# Designing a nanobody against a DUF86 domain-containing protein

A histidine on a helix, with aspartates and hydrophobic side chains nearby, marked the site studied here on a DUF86 domain-containing protein from Actinomycetota. The binder was a nanobody, and each variant was made from the best design so far and ranked against it. All structures and binding outcomes here were predicted by computation, and none came from an assay.

Target sequence: MRADTQLLDDVLAASAAIESHLTRGTLADGLVFDAVRVRLSEIGEAVKDIDPTLLANEPDIPWIDVARMRDHLAHRYFDTDHAIVSATVEYDLPPLIAAVQRLKTSGQN

Starting nanobody: QLQLVESGGGLVQAGGSMRLSCAASRNIEAYMVGWHRQAPGKQRELVAKIFLDYTDYADSVKGRFTISRDNTKNTVYLQMNSLKVEDTAVYYCAAGPGFSRGQYWGQGTQVTVSS

In silico complex, binder last:
């Protein structure tokens, strides 16, 4: 297992990559959509490996659903996958990023 | 815009069963849908939630309550078995896109469990 600091950095790096992809196009573009979906799946995989006692310091984040991200995005119909990806980027990603930054800051000392 | 309408509440004796329905005005397949309850003088609590094929329950109802959905009817159900007096509350259906907290709420349906 990677150290929790590295896993938190992986979440932030994937989040930054999502922001970069969205400067190049919208989720209506299949290449942008696929790139964002891969990054969201990477976030979920990283979160699976973080110590749950660390994550418990941010109880407002639904960490169990974040860890399920790859499975949530594995559904096969475009309309369902686009709705989930769009909602996750718009509503779930910003508070997740802020929570991860707080977890990093409390651990830097 | 999403509208949620709860139905199925009422009076039931302890040990009995009841099914609540939450009808959505549009497709909610990509929504996390939850049942919350608020007893008099208590904080509102999440009772059960469903997202895609995943369900989660509060410890107080686990084994007694089952959440399910029928996407063809845009409806989420809460089957409540082995009801207890402490299950008495107003039950609210809430939904939000993705896994975010519910942004849309129904008006609630009263469940009263008598001893």

Residues are numbered sequentially along each chain, not by an antibody scheme. In the starting model, that histidine, His72, lay against Phe51, Leu52 and Tyr54 of the nanobody's CDR2 loop, while the binder's Lys49 and Asp56 formed salt bridges nearby. CDR1 touched the target's Asp65, Thr80 and Ala83, and CDR3 reached a patch that included Val66, Met69, Tyr91 and Asp92.

Variant 1. Asp56→Glu in CDR2 ranked far lower than the starting design. The aspartate had formed a salt bridge with the target's Arg68 while sitting close to the like charge of Asp65. With glutamate, the nanobody could not be placed reliably. Since the charge was the same, the extra methylene may have positioned it poorly between those neighbours.

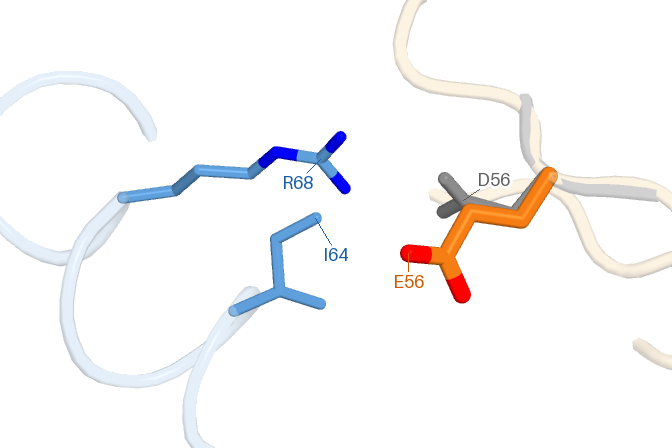
Asp56→Glu laid onto the earlier design's pose, with the old side chain gray, the new one orange, and the target's Ile64 and Arg68 blue. Each close-up shows one of several predicted models, with close polar atoms joined by dashes; the text counts only contacts that most of the models share.

Variant 2. Phe51→Tyr in CDR2 was predicted to be very harmful. Phenylalanine had rested against the target's His72 and Ile84, and adding a hydroxyl left the binding geometry uncertain. A buried hydroxyl needs a hydrogen-bond partner, which this spot may not have offered.

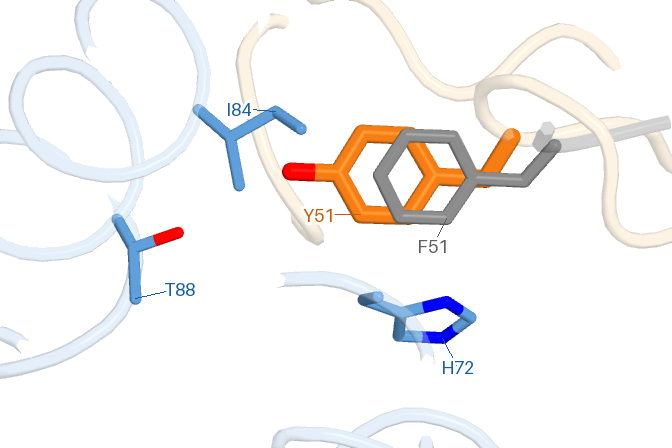
Phe51→Tyr beside the target's His72, Ile84 and Thr88.

Variant 3. With Phe51→Met, predicted binding was reduced. Methionine kept the position hydrophobic, but no dependable model of the complex emerged. Its flexible chain was probably a poor substitute for a flat ring against the target's His72 and Ile84.

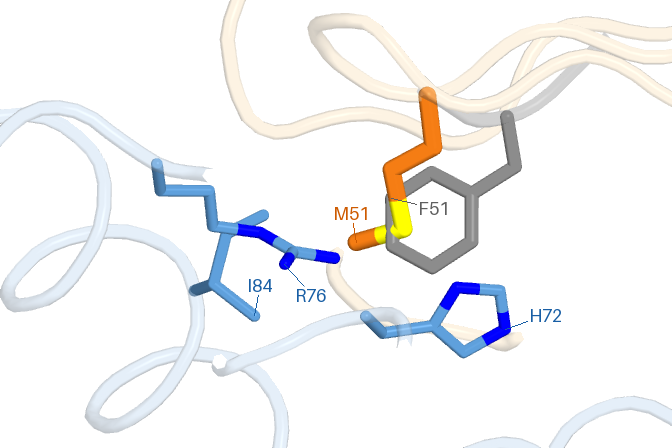
Phe51→Met with the target's His72, Arg76 and Ile84.

Variant 4. Ala30→Asp + Phe99→Ile, in CDR1 and CDR3 respectively, ranked lower. Ala30 had touched the target's Ala83, and Phe99 had nestled among Pro62, Asp65, Val66, Met69, Thr88 and Asp92. The variant had no trustworthy pose. Either a charge beside a nonpolar residue or isoleucine's branching near the backbone could have been responsible.

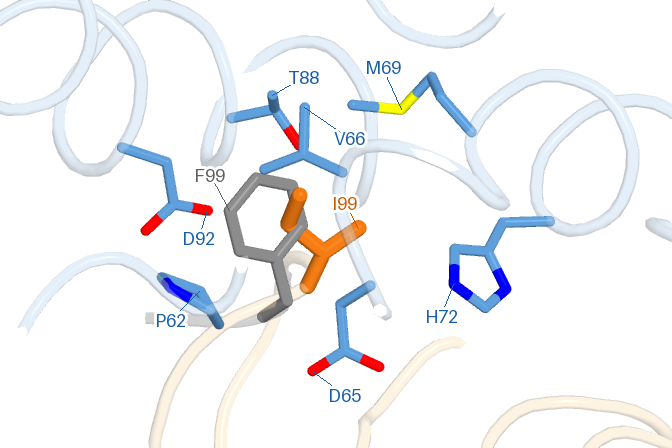
Phe99→Ile among target residues including Pro62, Val66, Met69 and Asp92.

Variant 5. The predicted effect of Leu52→Ala in CDR2 was negative. Leucine had reached the target's His72, His75 and Ile84, whereas the alanine variant could not be positioned with confidence. A lone methyl group was likely too short to cover that surface.

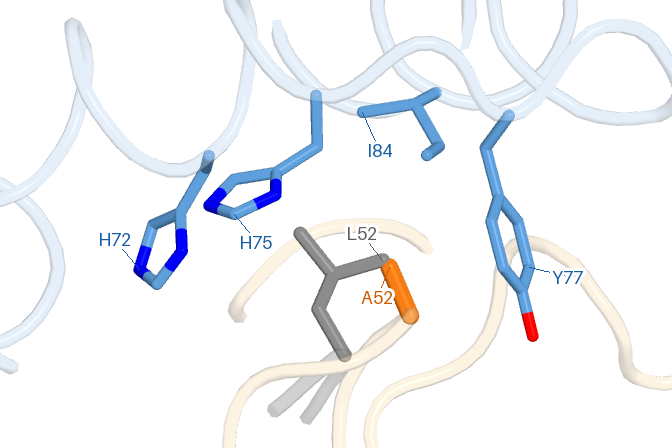
Leu52→Ala near the target's His72, His75, Tyr77 and Ile84.

Variant 6. Ser100→Phe in CDR3 greatly reduced predicted binding. Serine's backbone had been hydrogen-bonded to the target's Asp92, and the new complex was too uncertain to interpret. Phenylalanine has the same backbone groups, so its rigid, nonpolar ring may have disturbed how the loop sat beside that acid.

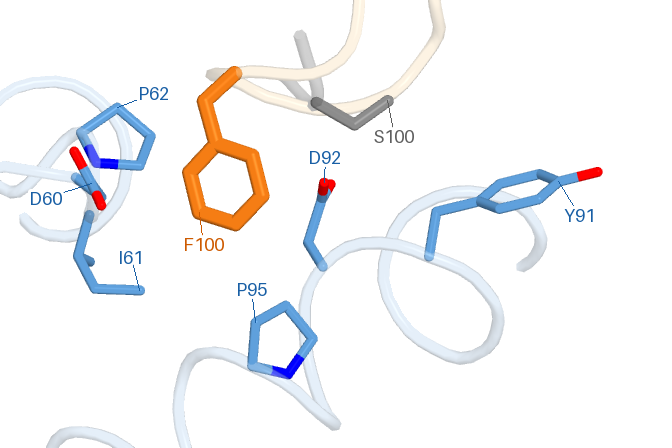
Ser100→Phe laid onto the earlier design's pose, near the target's Pro62, Tyr91, Asp92 and Pro95.

Variant 7. Phe99→Asn ranked much lower. It removed the ring that had lain against the target's Pro62, Val66 and Met69, and no convincing pose remained. A small polar amide was presumably ill suited to such greasy neighbours.

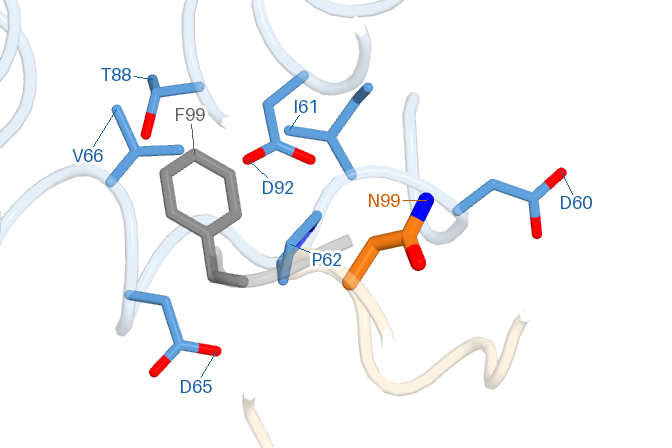
Phe99→Asn superposed on the earlier design's pose, with the target's Pro62, Asp65, Val66 and Asp92.

Variant 8. Leu52→Val was predicted to be harmful. Leucine's contacts with the target's His72, His75 and Ile84 gave way to an uncertain arrangement. Together with the alanine result, this suggested that the position needed reach as well as hydrophobic character.

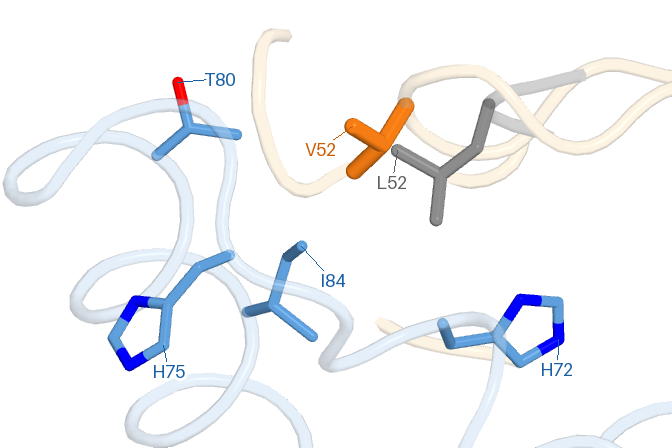
Leu52→Val beside the target's His72, His75, Thr80 and Ile84.

Variant 9. Phe51→Leu had a negative predicted effect. The nanobody again lacked a well-defined placement once the ring against the target's His72 and Ile84 was changed. Tyrosine, methionine and leucine had all fallen short, pointing to a preference for an aromatic ring without a polar tip.

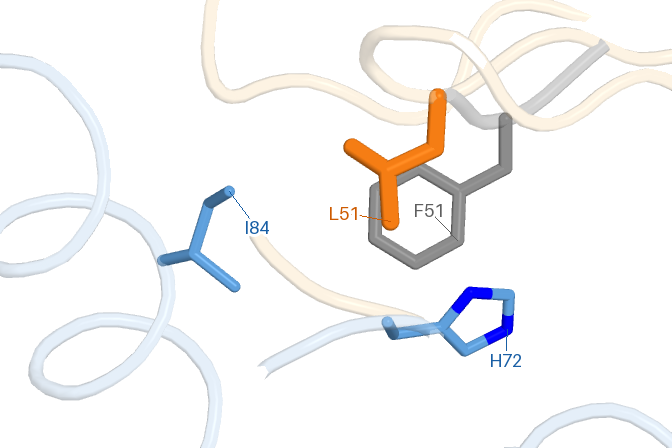
Phe51→Leu next to the target's His72 and Ile84.

Variant 10. Phe99→Leu improved predicted binding, and this variant replaced the start as the best design so far. Leucine kept the contacts with the target's Asp65, Val66, Met69 and Asp92, including the backbone hydrogen bond to Asp92, but lost Pro62 and Thr88 in this model. The contacts alone did not explain the gain, though a smaller hydrophobic side chain may have fitted more comfortably.

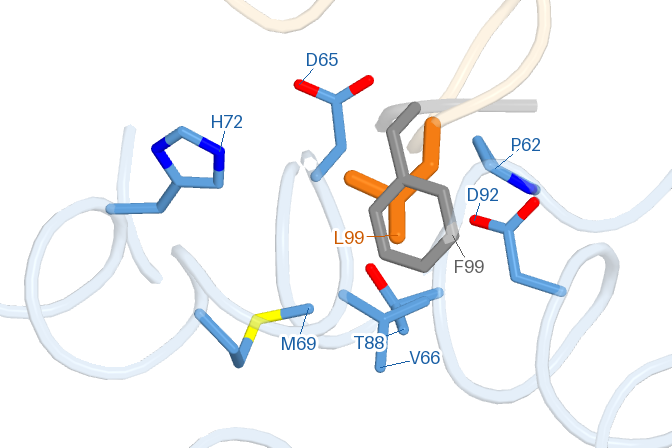
Phe99→Leu among the target's Pro62, Asp65, Val66, Met69, Thr88 and Asp92.

Variant 11. Tyr54→Lys in CDR2 ranked far lower than the Leu99 design. Tyrosine had lain along the target's Arg68, Asp71 and His72 and hydrogen-bonded to Asp71. Lysine could in principle have paired with that aspartate, but no reliable complex was predicted. Losing the ring and bringing a positive charge near Arg68 were both plausible costs.

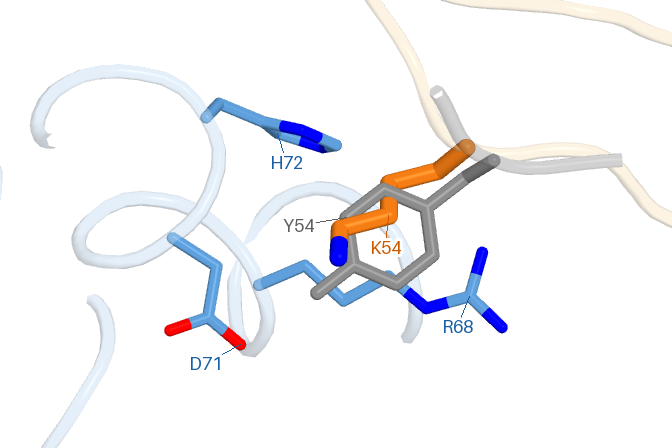
Tyr54→Lys with the target's Arg68, Asp71 and His72.

Variant 12. For Tyr54→Leu + Leu99→Phe, the predicted effect was strongly negative. The pose was uncertain, and leucine's side chain could not have replaced tyrosine's hydrogen bond to the target's Asp71. Restoring Phe99 undid the gain of variant 10, but the larger drop here suggested that losing Tyr54 also hurt.

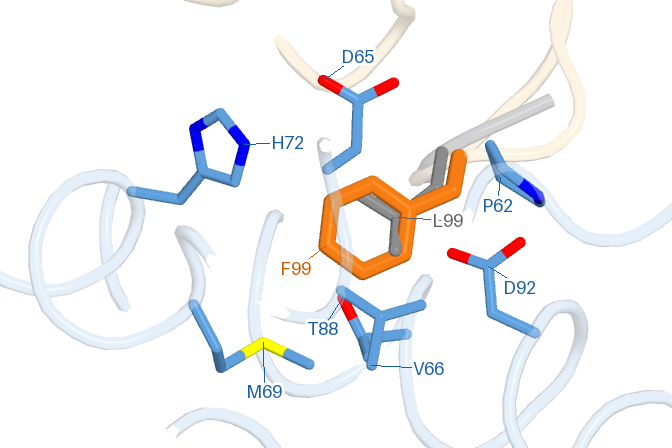
Leu99→Phe near the target's Pro62, Val66, Met69 and Asp92.

Variant 13. Ser100→Arg + Arg101→Leu in CDR3 was predicted to be helpful, and both mutations were carried forward with Leu99. In the preceding best design, Ser100 had only grazed the target's Asp92, whereas Arg100 formed a salt bridge with it. Position 101 made no lasting target contact before or after. The new charge pair was an appealing explanation, but neither mutation was tested alone.

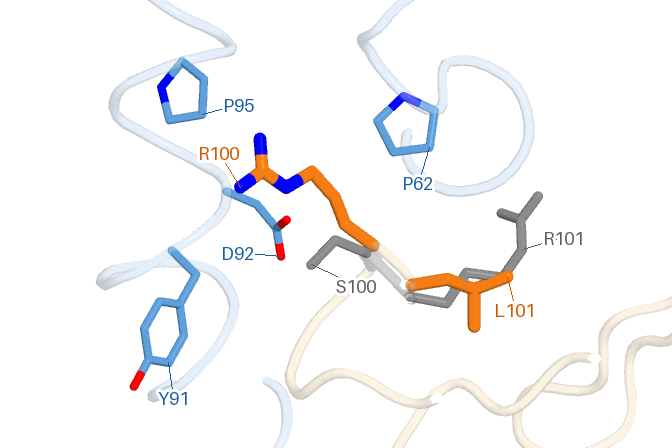
Ser100→Arg + Arg101→Leu with the target's Pro62, Tyr91, Asp92 and Pro95.

Variant 14. With Glu29→Asn in CDR1, predicted binding was sharply reduced. Both side chains merely brushed the target's Thr80, so the contacts did not account for the loss. An effect of the missing negative charge, or a change in loop shape, remained possible.

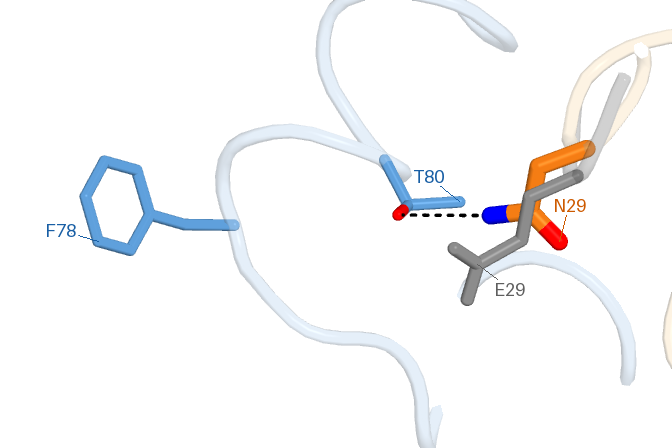
Glu29→Asn near the target's Phe78 and Thr80.

Variant 15. Pro97→Glu in CDR3 ranked higher and became part of the best design so far. Proline had leaned on the target's Tyr91, while glutamate made only glancing contact with Ala87. That offered no direct explanation, although removing proline's backbone constraint might have let the loop settle differently.

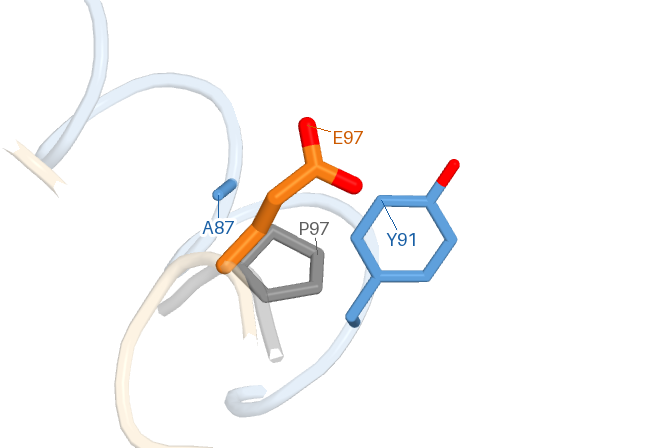
Pro97→Glu beside the target's Ala87 and Tyr91.

Variant 16. Lys49→Arg in CDR2 left predicted binding essentially unchanged, and lysine was retained. Arginine preserved the salt bridge to the target's Asp65 but came close to the positive Arg68. Meanwhile, the binder's Asp56 no longer sat near the negative Asp65, so one repulsion may simply have been traded for another.

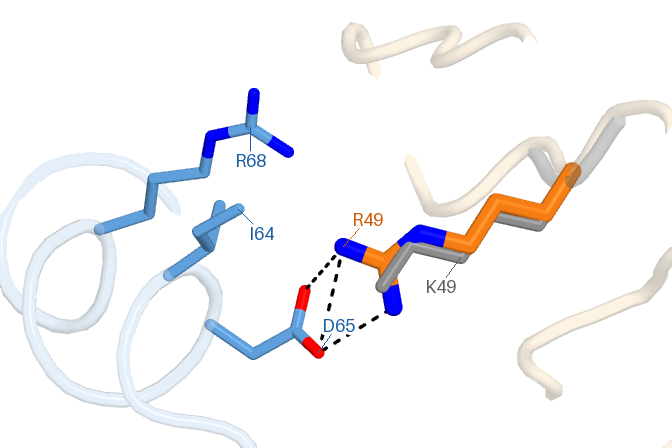
Lys49→Arg with the target's Ile64, Asp65 and Arg68.

Variant 17. Leu99→Phe + Arg100→Ser, which restored two starting residues, ranked lower. Leu99 by now also touched the target's Pro62, and phenylalanine kept all its contacts while adding His72. Arg100 had been resting against the target's Tyr91, no longer bridging to Asp92, and serine exchanged that contact for a hydrogen bond to Asp92. Added contacts thus did not guarantee a better rank. The result agreed with variants 10 and 13 without separating the two mutations.

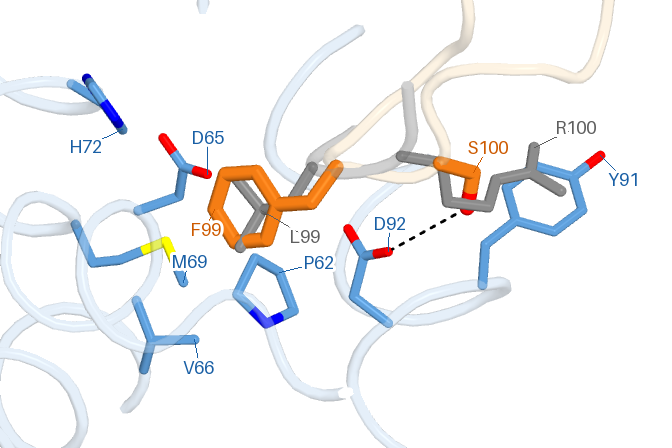
Leu99→Phe + Arg100→Ser among the target's Pro62, Met69, His72, Tyr91 and Asp92.

Variant 18. Tyr54→Trp + Asp56→Glu was predicted to be very harmful. Tryptophan still met the target's Asp71 and His72 but lost tyrosine's contact with Arg68 and its hydrogen bond to Asp71. Glutamate kept both the salt bridge to Arg68 and the proximity to Asp65. The lost tyrosine interactions may have mattered, but Asp56→Glu had already fared badly alone, so tryptophan could not be singled out.

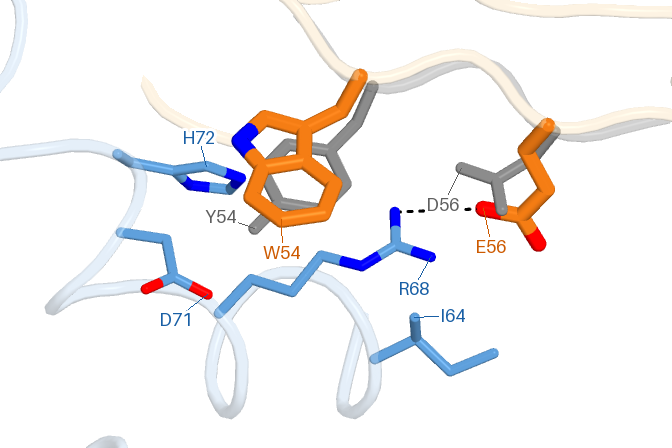
Tyr54→Trp + Asp56→Glu beside the target's Ile64, Arg68, Asp71 and His72.

The best design overall was variant 15, which carried Pro97→Glu + Phe99→Leu + Ser100→Arg + Arg101→Leu, all in CDR3. It ranked far higher than the start, and its interface was predicted with confidence.

Final nanobody: QLQLVESGGGLVQAGGSMRLSCAASRNIEAYMVGWHRQAPGKQRELVAKIFLDYTDYADSVKGRFTISRDNTKNTVYLQMNSLKVEDTAVYYCAAGEGLRLGQYWGQGTQVTVSS

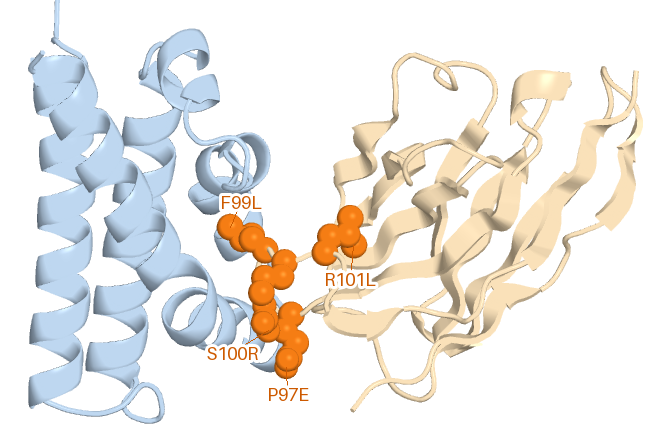
The whole final complex, with the target pale blue, the binder pale orange, and the side chains that differ from the start as orange spheres.

Against this target, the predictions favored a closely fitted CDR2: Phe51 and Leu52 against the target's His72 and Ile84, and Tyr54 supplying both a ring and a hydrogen bond to Asp71. They also favored complementary charges, with lysine or arginine at binder position 49 facing Asp65 and a short aspartate at 56 facing Arg68. In CDR1, Ala30 and Met32 rested on the target's Thr80 and Asp65 in the final model, and Glu29 was worth keeping despite its scant contact.

In CDR3, the predictions preferred leucine at 99, its side chain against the target's Pro62, Val66 and Met69 and its backbone bonded to Asp92. Glu97 and the pairing of Arg100 with Leu101 were also favored, for less certain reasons. The binder changes they argued against were replacing Phe51 or Tyr54, shortening Leu52, lengthening Asp56, and placing asparagine at 29 or 99 or phenylalanine at 100.